# Shaping a minibinder against a Nudix hydrolase domain

Let's begin with an arginine. It follows directly on a run of proline, tyrosine and tryptophan in a target loop, placing a positive charge beside a patch of rings. That loop belongs to a Nudix hydrolase domain-containing protein from Sar, and our binder is a minibinder of 72 residues. Every structure and outcome here is computed, and none is measured in an experiment.

Here is the target, which may be one domain of the full protein: MKHYCFGLVICRNEDGKWLAVKENDDKGWWLPGGTMEKNETFEETAIRETKEEAGVDIEVKGVLKVEHTPCGSHYRMRVFFYAEPKDDSPPPKTEPDEESEEARWVTLDELLELKETPPYWRGGELYKYAKYIEDGGEIYPIDLFGLEGE

And here is the starting binder: SALEKRLAQLQSKHRFVAKQRADDLKDFRNGIVTASMPLMDEEVAAEYTAEQNAKLADLEGKMAEVRALLGQ

A model of the two together, with the target as the first chain:
């Protein structure tokens, strides 16, 4: 049965702010991430998608959740990573392109404000995991993932 | 006015919910699976549609209340 696999990112900077992406076509604010491509791992997917959608170079620090869900004729797997920007990362993109409209560092309060103003939230996962971490939630070791034989 | 700003906000949110429902259902019908779309099989798609319809009806009710206060 076909599995659709996604690498998703909850990224926090030194100021304690979270990386939000404004999706194209007024789809709303969400987190960086997307579809795993041929010959990618979940981690590589998360890194590539964050660069494409937010312009940010990240270091993956841990795992928050592995979702594996039956959907009738297929399965959906979403892996939520915890990440931090690399020291030499560019700032988030400010100009729209084919990947996203913009990206921004936000506090939880700013993210709640985005929920109430256009283009609203695409979904609630960024807030959910950012608050979980701020409330002392566990971040699991990245070593849980590895290539066969590691 | 405060009532006119509230009406505009409700209308904006109504358009957003309606568009989000239409886009996600279109993707589902076309066999597109994304990270951000609601989890979908045919049974879940019906539940999603009902949930979105309930959100739209709630917004429509609130808009009707505000319009009545505005004398519209």
């Amino acid at each position: 049965m076909k599995h659709y696999c996604f690498g998703l990112v909850i990224c926090r900077n030194e100021d304690g702010k979270w990386l939000a992406v404004k999706e194209n076509d007024d789809k709303g604010w969400w987190l960086p991430g997307g579809t795993m491509e041929k010959n990618e791992t979940f981690e590589e997917t998360a890194i590539r998608e964050t660069k494409e959608e937010a312009g940010v170079d990240i270091e993956v620090k841990g795992v928050l959740k592995v979702e594996h869900t039956p959907c009738g004729s297929h399965y959906r797997m979403r892996v939520f990573f915890y990440a931090e920007p690399k020291d030499d990362s560019p700032p988030p993109k400010t100009e729209p392109d084919e990947e996203s409209e913009e990206a921004r560092w936000v506090t939880l309060d700013e993210l709640l404000e985005l929920k109430e103003t256009p283009p609203y939230w695409r979904g609630g996962e960024l807030y959910k995991y950012a608050k979980y971490i701020e409330d002392g939630g566990e971040i699991y070791p990245i070593d849980l993932f590895g290539l066969e034989g590691e | 006015s405060a009532l006119e700003k509230r009406l505009a906000q409700l209308q904006s949110k109504h358009r957003f919910v309606a568009k989000q429902r239409a886009d996600d259902l279109k993707d589902f019908r076309n066999g597109i699976v994304t990270a951000s779309m609601p989890l979908m099989d045919e049974e879940v798609a019906a539940e999603y549609t009902a949930e979105q319809n309930a959100k739209l009806a709630d917004l429509e009710g609130k808009m009707a209340e505000v319009r009545a206060l505005l004398g519209q």

Our arginine is target Arg122. The binder's first helix lies along its loop, while a binder loop, running through Val33 and Leu39, crosses the target's strands. We compare each variant with the parent sequence, meaning the best design so far.

## 1. Aspartate in place of Ser36

With aspartate in place of Ser36 in the binder loop, the variant ranks worse. The serine rests against target Trp30 and Arg122 and hydrogen-bonds to the arginine. Aspartate makes a salt bridge there, but also brings its negative charge near target Glu23, and binder Val33, Ala35 and Leu39 lose some packing. Those costs may outweigh the bridge, and the parent sequence stays.

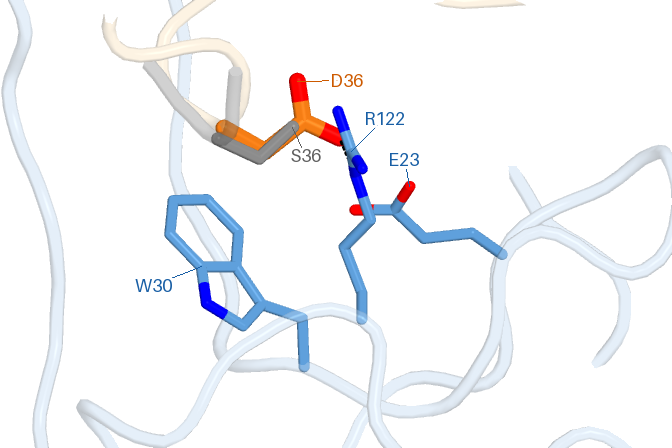
Aspartate (orange) in place of binder Ser36 (gray), with target Glu23, Trp30 and Arg122 in blue. These views use one predicted model apiece and draw its polar contacts as dashes; the discussion ignores those that don't recur across predictions.

## 2. Valine in place of Lys19, phenylalanine in place of Ala35

Now put valine in place of Lys19 in the first helix, and phenylalanine in place of Ala35 in the loop. This ranks far worse. In the parent, Lys19 hydrogen-bonds to the backbone of target Asp25, and Ala35 nestles against target Phe6, Leu8 and Trp30. Valine cannot make that bond, and a phenyl ring may be too large, but the variant has no reliable placement in which to check either idea.

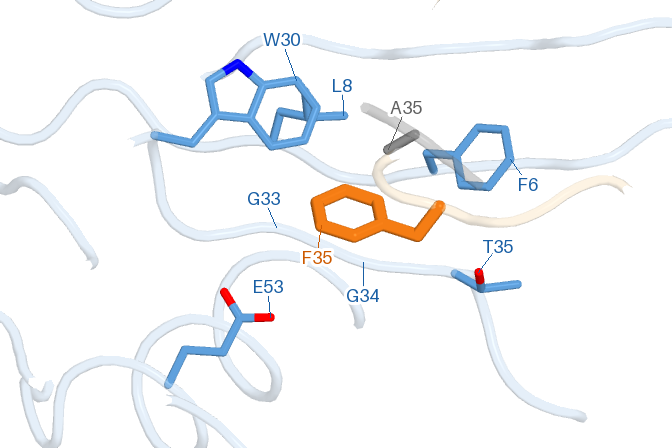
Phenylalanine in place of binder Ala35, among target residues including Phe6, Leu8 and Trp30.

## 3. Tryptophan in place of Phe16

Tryptophan in place of Phe16, in the first helix, ranks better. Phenylalanine lies against target Pro119 and Tyr120. Tryptophan keeps that packing, reaches target Trp121, and hydrogen-bonds to the target backbone at Asp26 and Pro119. A larger ring with an NH group plausibly suits this mix of rings and exposed backbone.

Meanwhile, binder Gln20 shifts its hydrogen bonding from the backbone of target Arg122 to that side chain and the Asp26 backbone, and binder Asp41 meets target Cys71. This variant becomes the parent sequence.

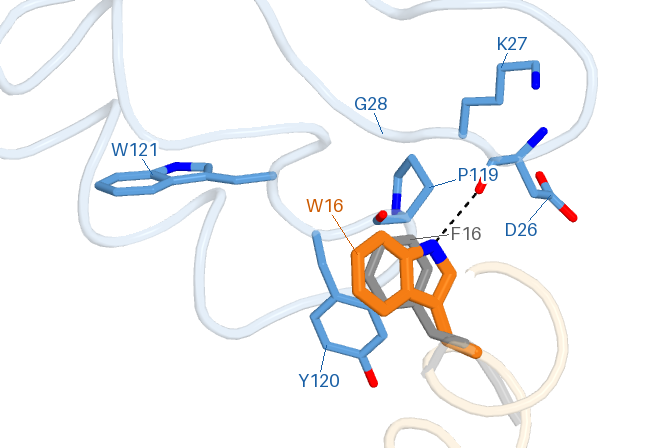
Tryptophan in place of binder Phe16, with target residues including Asp26, Pro119, Tyr120 and Trp121.

## 4. Arginine in place of Lys13, aspartate in place of Ser36

Combine arginine in place of Lys13 with aspartate in place of Ser36, and the design ranks far worse. Lys13, in the first helix, leans on target Tyr120 and makes a backbone hydrogen bond to it, while Ser36 sits against target Trp30 and Arg122. The variant's position on the target is uncertain, so contacts cannot tell us how the mutations share the loss.

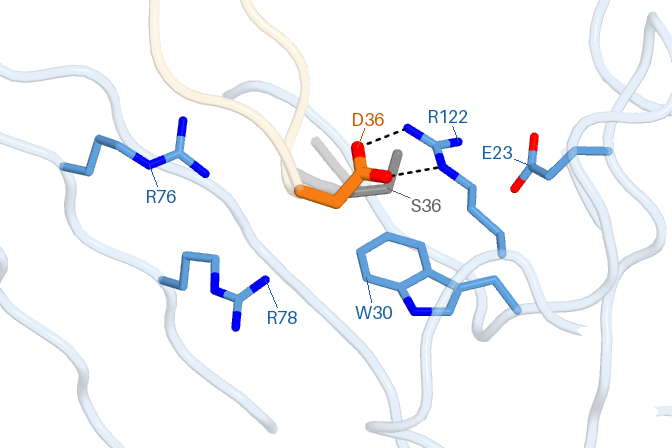
Aspartate in place of binder Ser36, with target Glu23, Trp30, Arg76, Arg78 and Arg122.

## 5. Arginine in place of both Lys13 and Trp16

This variant has arginine in place of both Lys13 and Trp16, and it ranks far worse. Both parent residues touch target Tyr120, and no trustworthy arrangement emerges for their replacements. A flexible, charged chain is probably a poor substitute for tryptophan's broad ring, though the mutations are not separated here.

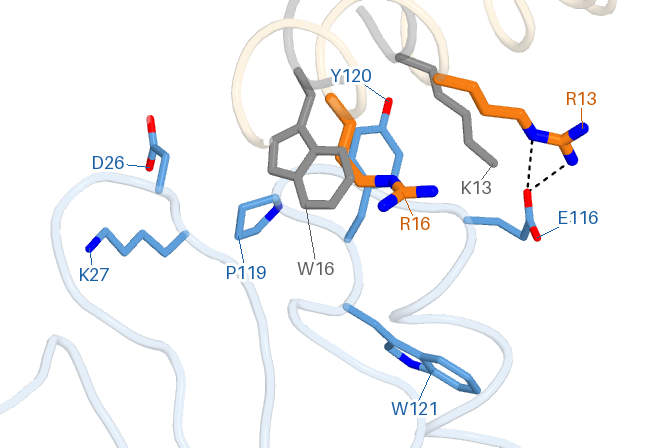
Arginine in place of binder Lys13 and Trp16, with target residues including Glu116, Pro119, Tyr120 and Trp121.

## 6. Glutamate in place of both Asp24 and Pro38

Glutamate in place of both Asp24 and Pro38 also ranks far worse. Asp24, in the first helix, forms a salt bridge with target Arg122, while Pro38 in the loop only grazes target Arg76. A longer acid might misplace the bridge, and removing proline might loosen the loop. Both are guesses, because the modelled complex is too uncertain to read.

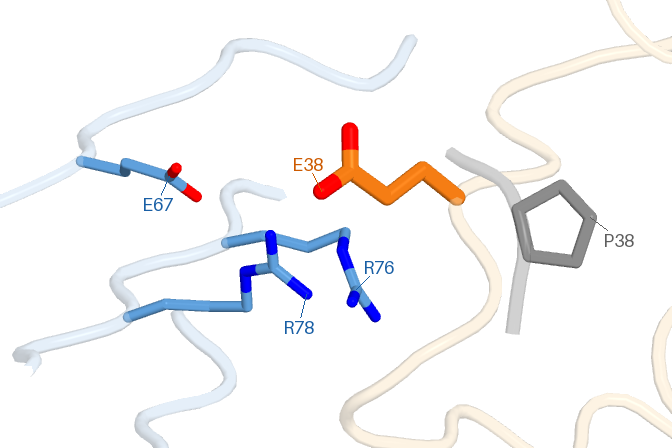
Glutamate in place of binder Pro38, with target Glu67, Arg76 and Arg78.

## 7. Aspartate in place of Ser36, alongside Trp16

On the parent sequence carrying Trp16, aspartate in place of Ser36 alone ranks worse. The hydrogen bond to target Arg122 again becomes a salt bridge. Farther along, binder Leu39 leaves target Thr69 and Cys71, and binder Asp41 leaves Cys71 as binder Met40 arrives there. The mutation seems to disturb the loop beyond its own position. Notice that the drop is smaller than in variant 4, suggesting that Arg13 adds to the loss in that pairing.

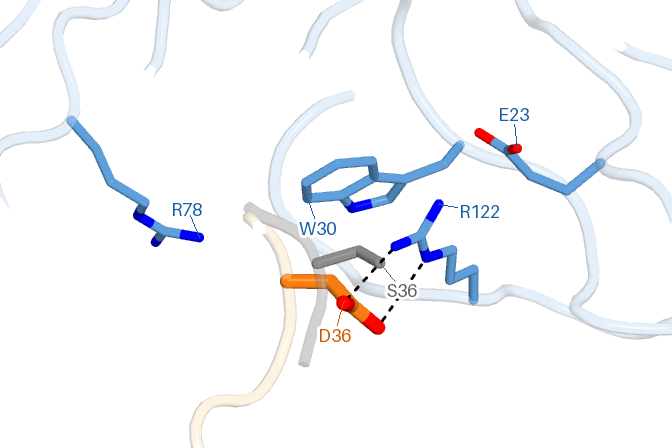
Aspartate in place of binder Ser36, beside target Glu23, Trp30, Arg78 and Arg122.

## 8. Glutamine in place of Trp16, aspartate in place of Met37

Take glutamine in place of Trp16 together with aspartate in place of Met37, and the result ranks far worse. Glutamine gives up the ring that covers target Pro119, Tyr120 and Trp121. Met37, in the loop, hydrogen-bonds to target Arg76 through its backbone, which aspartate could in principle still do. Without a dependable structure, we cannot assign the loss to either mutation.

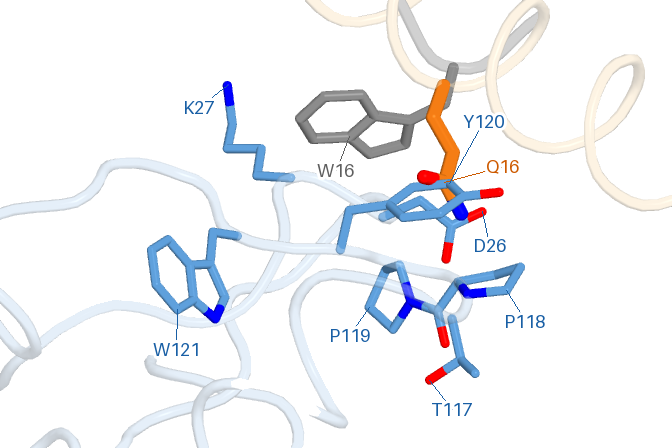
Glutamine in place of binder Trp16, laid onto the earlier design's pose, with target residues including Asp26, Pro119, Tyr120 and Trp121.

## 9. Aspartate in place of both Ser36 and Glu43

With aspartate in place of both Ser36 and Glu43, the variant ranks worse. Position 43, in the second helix, has no lasting contact with the target in either form. Binder Asp36 gains its salt bridge to target Arg122, but binder Gln20 and Asp24 lose their bonds to that arginine, and binder Leu39 leaves target Thr69. The new acid may be competing for a partner that is already engaged.

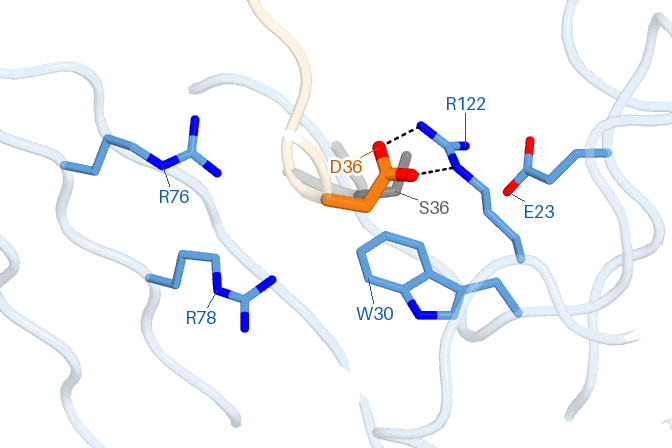
Aspartate in place of binder Ser36, shown with target Glu23, Trp30, Arg76, Arg78 and Arg122.

## 10. Leucine in place of Asp41

Leucine in place of Asp41, in the binder loop, ranks far worse. Either side chain touches target Cys71. Binder Leu39 loses its own contact with that cysteine, while binder Lys13 gains a salt bridge to target Glu116. These modest shifts do not explain so large a drop.

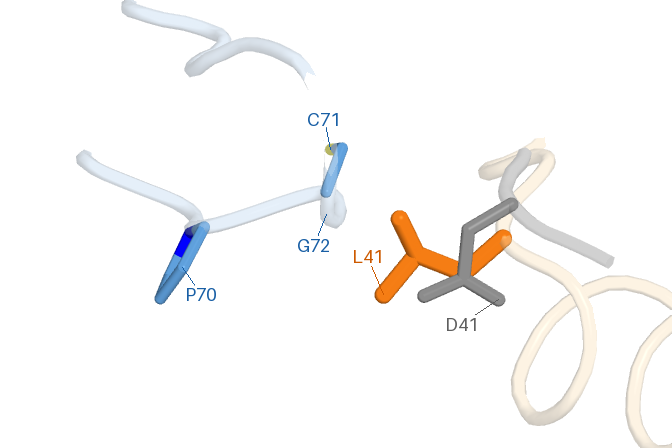
Leucine in place of binder Asp41, with target Pro70, Cys71 and Gly72.

## 11. Aspartate in place of Ser36, valine in place of Leu39

Here the loop carries aspartate in place of Ser36 and valine in place of Leu39, and the design ranks worse. Asp36 again bridges to target Arg122 while sitting near the like charge of target Glu23. Leucine spans target Thr69, Cys71 and Arg76, whereas the shorter valine reaches only Thr69. Since Asp36 alone also ranks worse, valine's share is unclear.

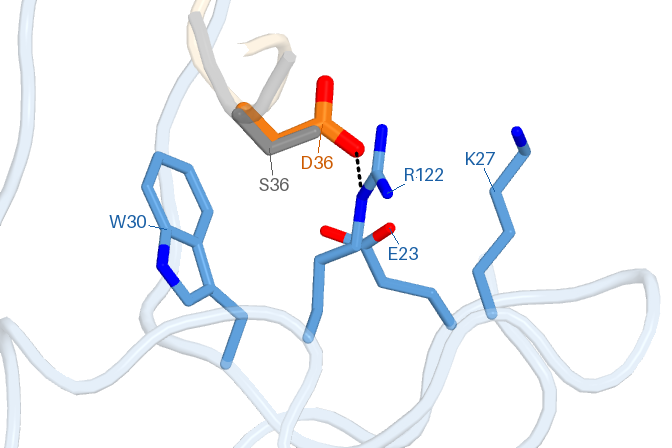
Aspartate in place of binder Ser36, with target Glu23, Lys27, Trp30 and Arg122.

## 12. Glutamate in place of Asp27, methionine in place of Ser36

Glutamate in place of Asp27, paired with methionine in place of Ser36, ranks far worse. Asp27, in the first helix, merely brushes target Lys27. Methionine cannot reproduce serine's hydrogen bond to target Arg122 and may crowd target Trp30. That remains an inference, since the mutations come together and the binder cannot be placed with confidence.

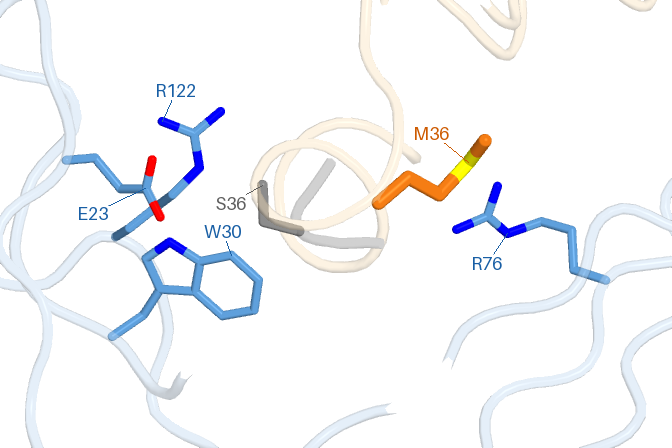
Methionine in place of binder Ser36, with target Glu23, Trp30, Arg76 and Arg122.

## 13. Arginine in place of Lys13, asparagine in place of Gln20

Now put arginine in place of Lys13 and asparagine in place of Gln20, both in the first helix. The variant ranks better. Arginine keeps lysine's contacts with target Tyr120, and adds a salt bridge to target Glu116 and a hydrogen bond to the backbone of target Lys115. Its broad guanidinium group is well suited to engaging several partners. The shorter asparagine gives up the backbone of target Asp26 but still bonds to Arg122.

Neither mutation is tested alone, so the credit belongs to the pair. Both join Trp16 in the parent sequence.

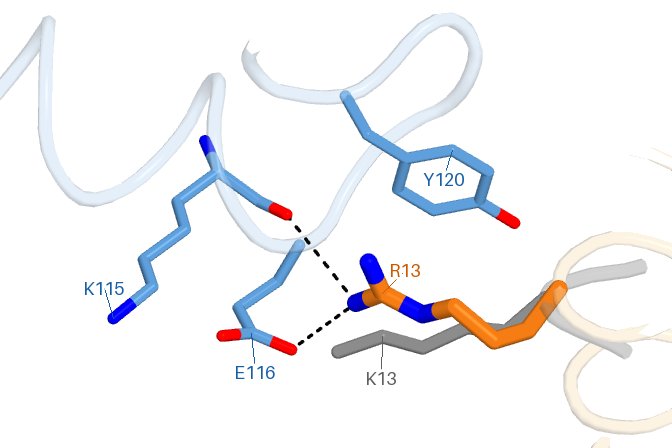
Arginine in place of binder Lys13, with target Lys115, Glu116 and Tyr120.

## 14. Glutamate in place of Asp24

By itself, glutamate in place of Asp24 ranks worse. The charge is the same, yet the salt bridge to target Arg122 disappears, and glutamate finds no stable partner on the target. Binder Asn20 also loses Arg122, and binder Trp16 loses its packing against target Pro119. An extra methylene appears enough to upset this geometry.

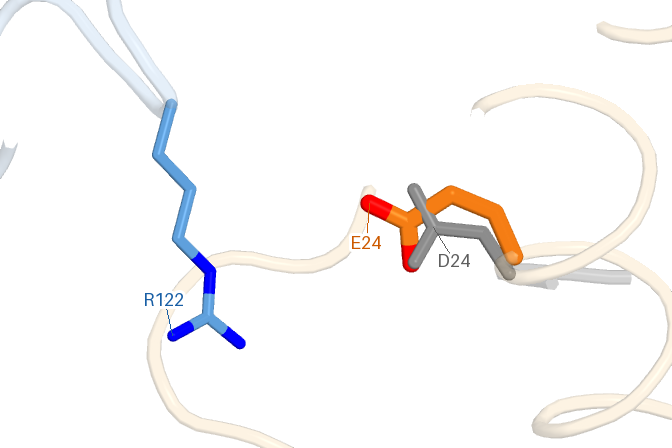
Glutamate in place of binder Asp24, with target Arg122.

## 15. Leucine in place of Trp16

With leucine in place of Trp16, the design ranks far worse. Leucine still touches target Pro119 and Tyr120, but it misses Lys27 and Trp121 and loses the hydrogen bonds to the target backbone. Binder Asn20 also parts from target Arg122, and binder Val33 from target Phe6. Hydrophobicity alone seems insufficient here, which fits tryptophan's advantage over phenylalanine.

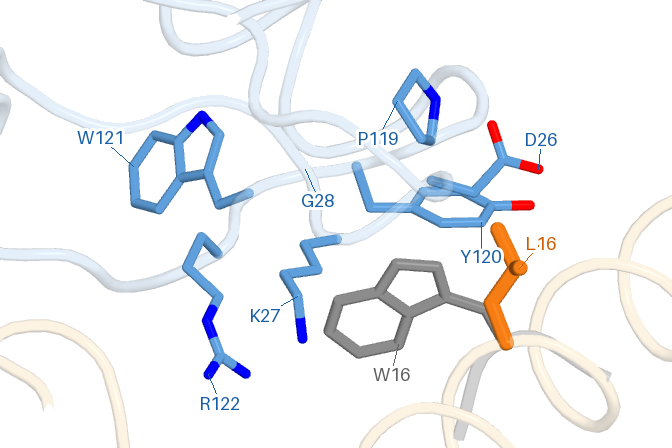
Leucine in place of binder Trp16, with target residues including Asp26, Lys27, Pro119, Tyr120 and Trp121.

## 16. Aspartate in place of Arg13, tyrosine in place of Asn20

Aspartate in place of Arg13, with tyrosine in place of Asn20, ranks far worse. Aspartate hydrogen-bonds to target Tyr120 but loses the packing there, along with the links to target Lys115 and Glu116. Tyrosine hardly reaches target Arg122, where asparagine makes a hydrogen bond. Elsewhere, binder Ser12 and Asp41 lose target Tyr120 and Cys71 respectively, though binder Val33 gains target His74. Both the charge reversal and the bulkier ring may contribute, and neither is kept.

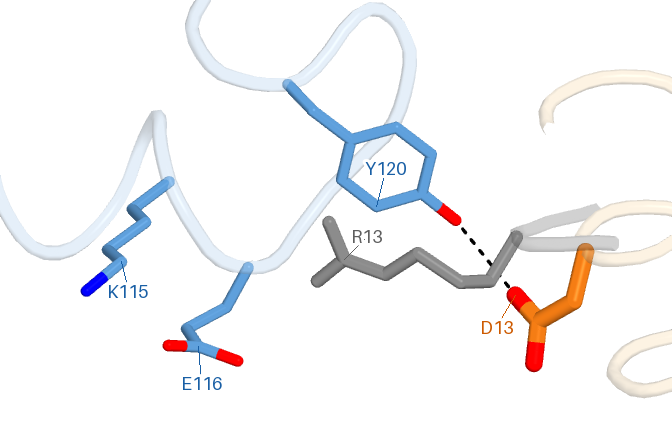
Aspartate in place of binder Arg13, with target Lys115, Glu116 and Tyr120.

## What this target wants from a binder

The best design overall is variant 13, carrying Arg13, Trp16 and Asn20. It ranks far better than the start, and its interface is predicted with confidence.

Here is its sequence: SALEKRLAQLQSRHRWVAKNRADDLKDFRNGIVTASMPLMDEEVAAEYTAEQNAKLADLEGKMAEVRALLGQ

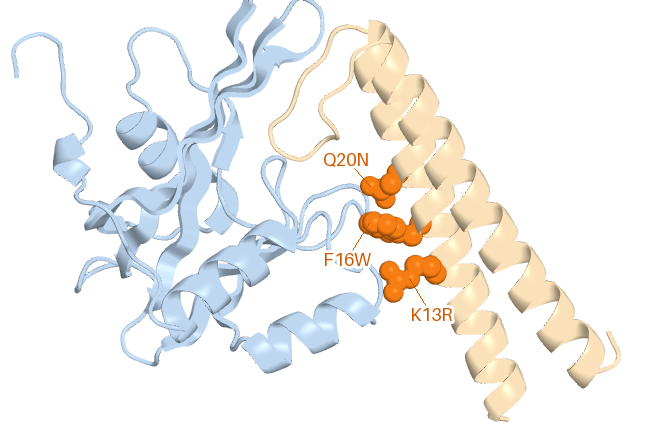
The whole final complex, with the target pale blue, the binder pale orange, and the changed side chains Arg13, Trp16 and Asn20 as orange spheres.

On the binder's first helix, the predictions most clearly favor tryptophan at 16, where it covers the target's proline and aromatic rings and bonds to nearby backbone. They favor arginine at 13, facing target Glu116 and Tyr120, when it comes with asparagine at 20. Around target Arg122 they prefer short polar side chains: that asparagine, aspartate at 24 and serine at 36.

In the binder loop, the favored design keeps backbone hydrogen bonds from positions 34, 35 and 37 to target Arg76. It also keeps a small alanine at 35 and leucine at 39, although both are changed only alongside other mutations. Aspartate at 41 is preferred to leucine, for reasons the contacts leave open.

The predictions argue against a smaller side chain at 16, a longer acid at 24, and an acid, or possibly bulk, at 36. Aspartate at 36 can form a salt bridge with target Arg122, yet every variant carrying it ranks below its parent, so judge a new charge pair together with what happens to the contacts around it.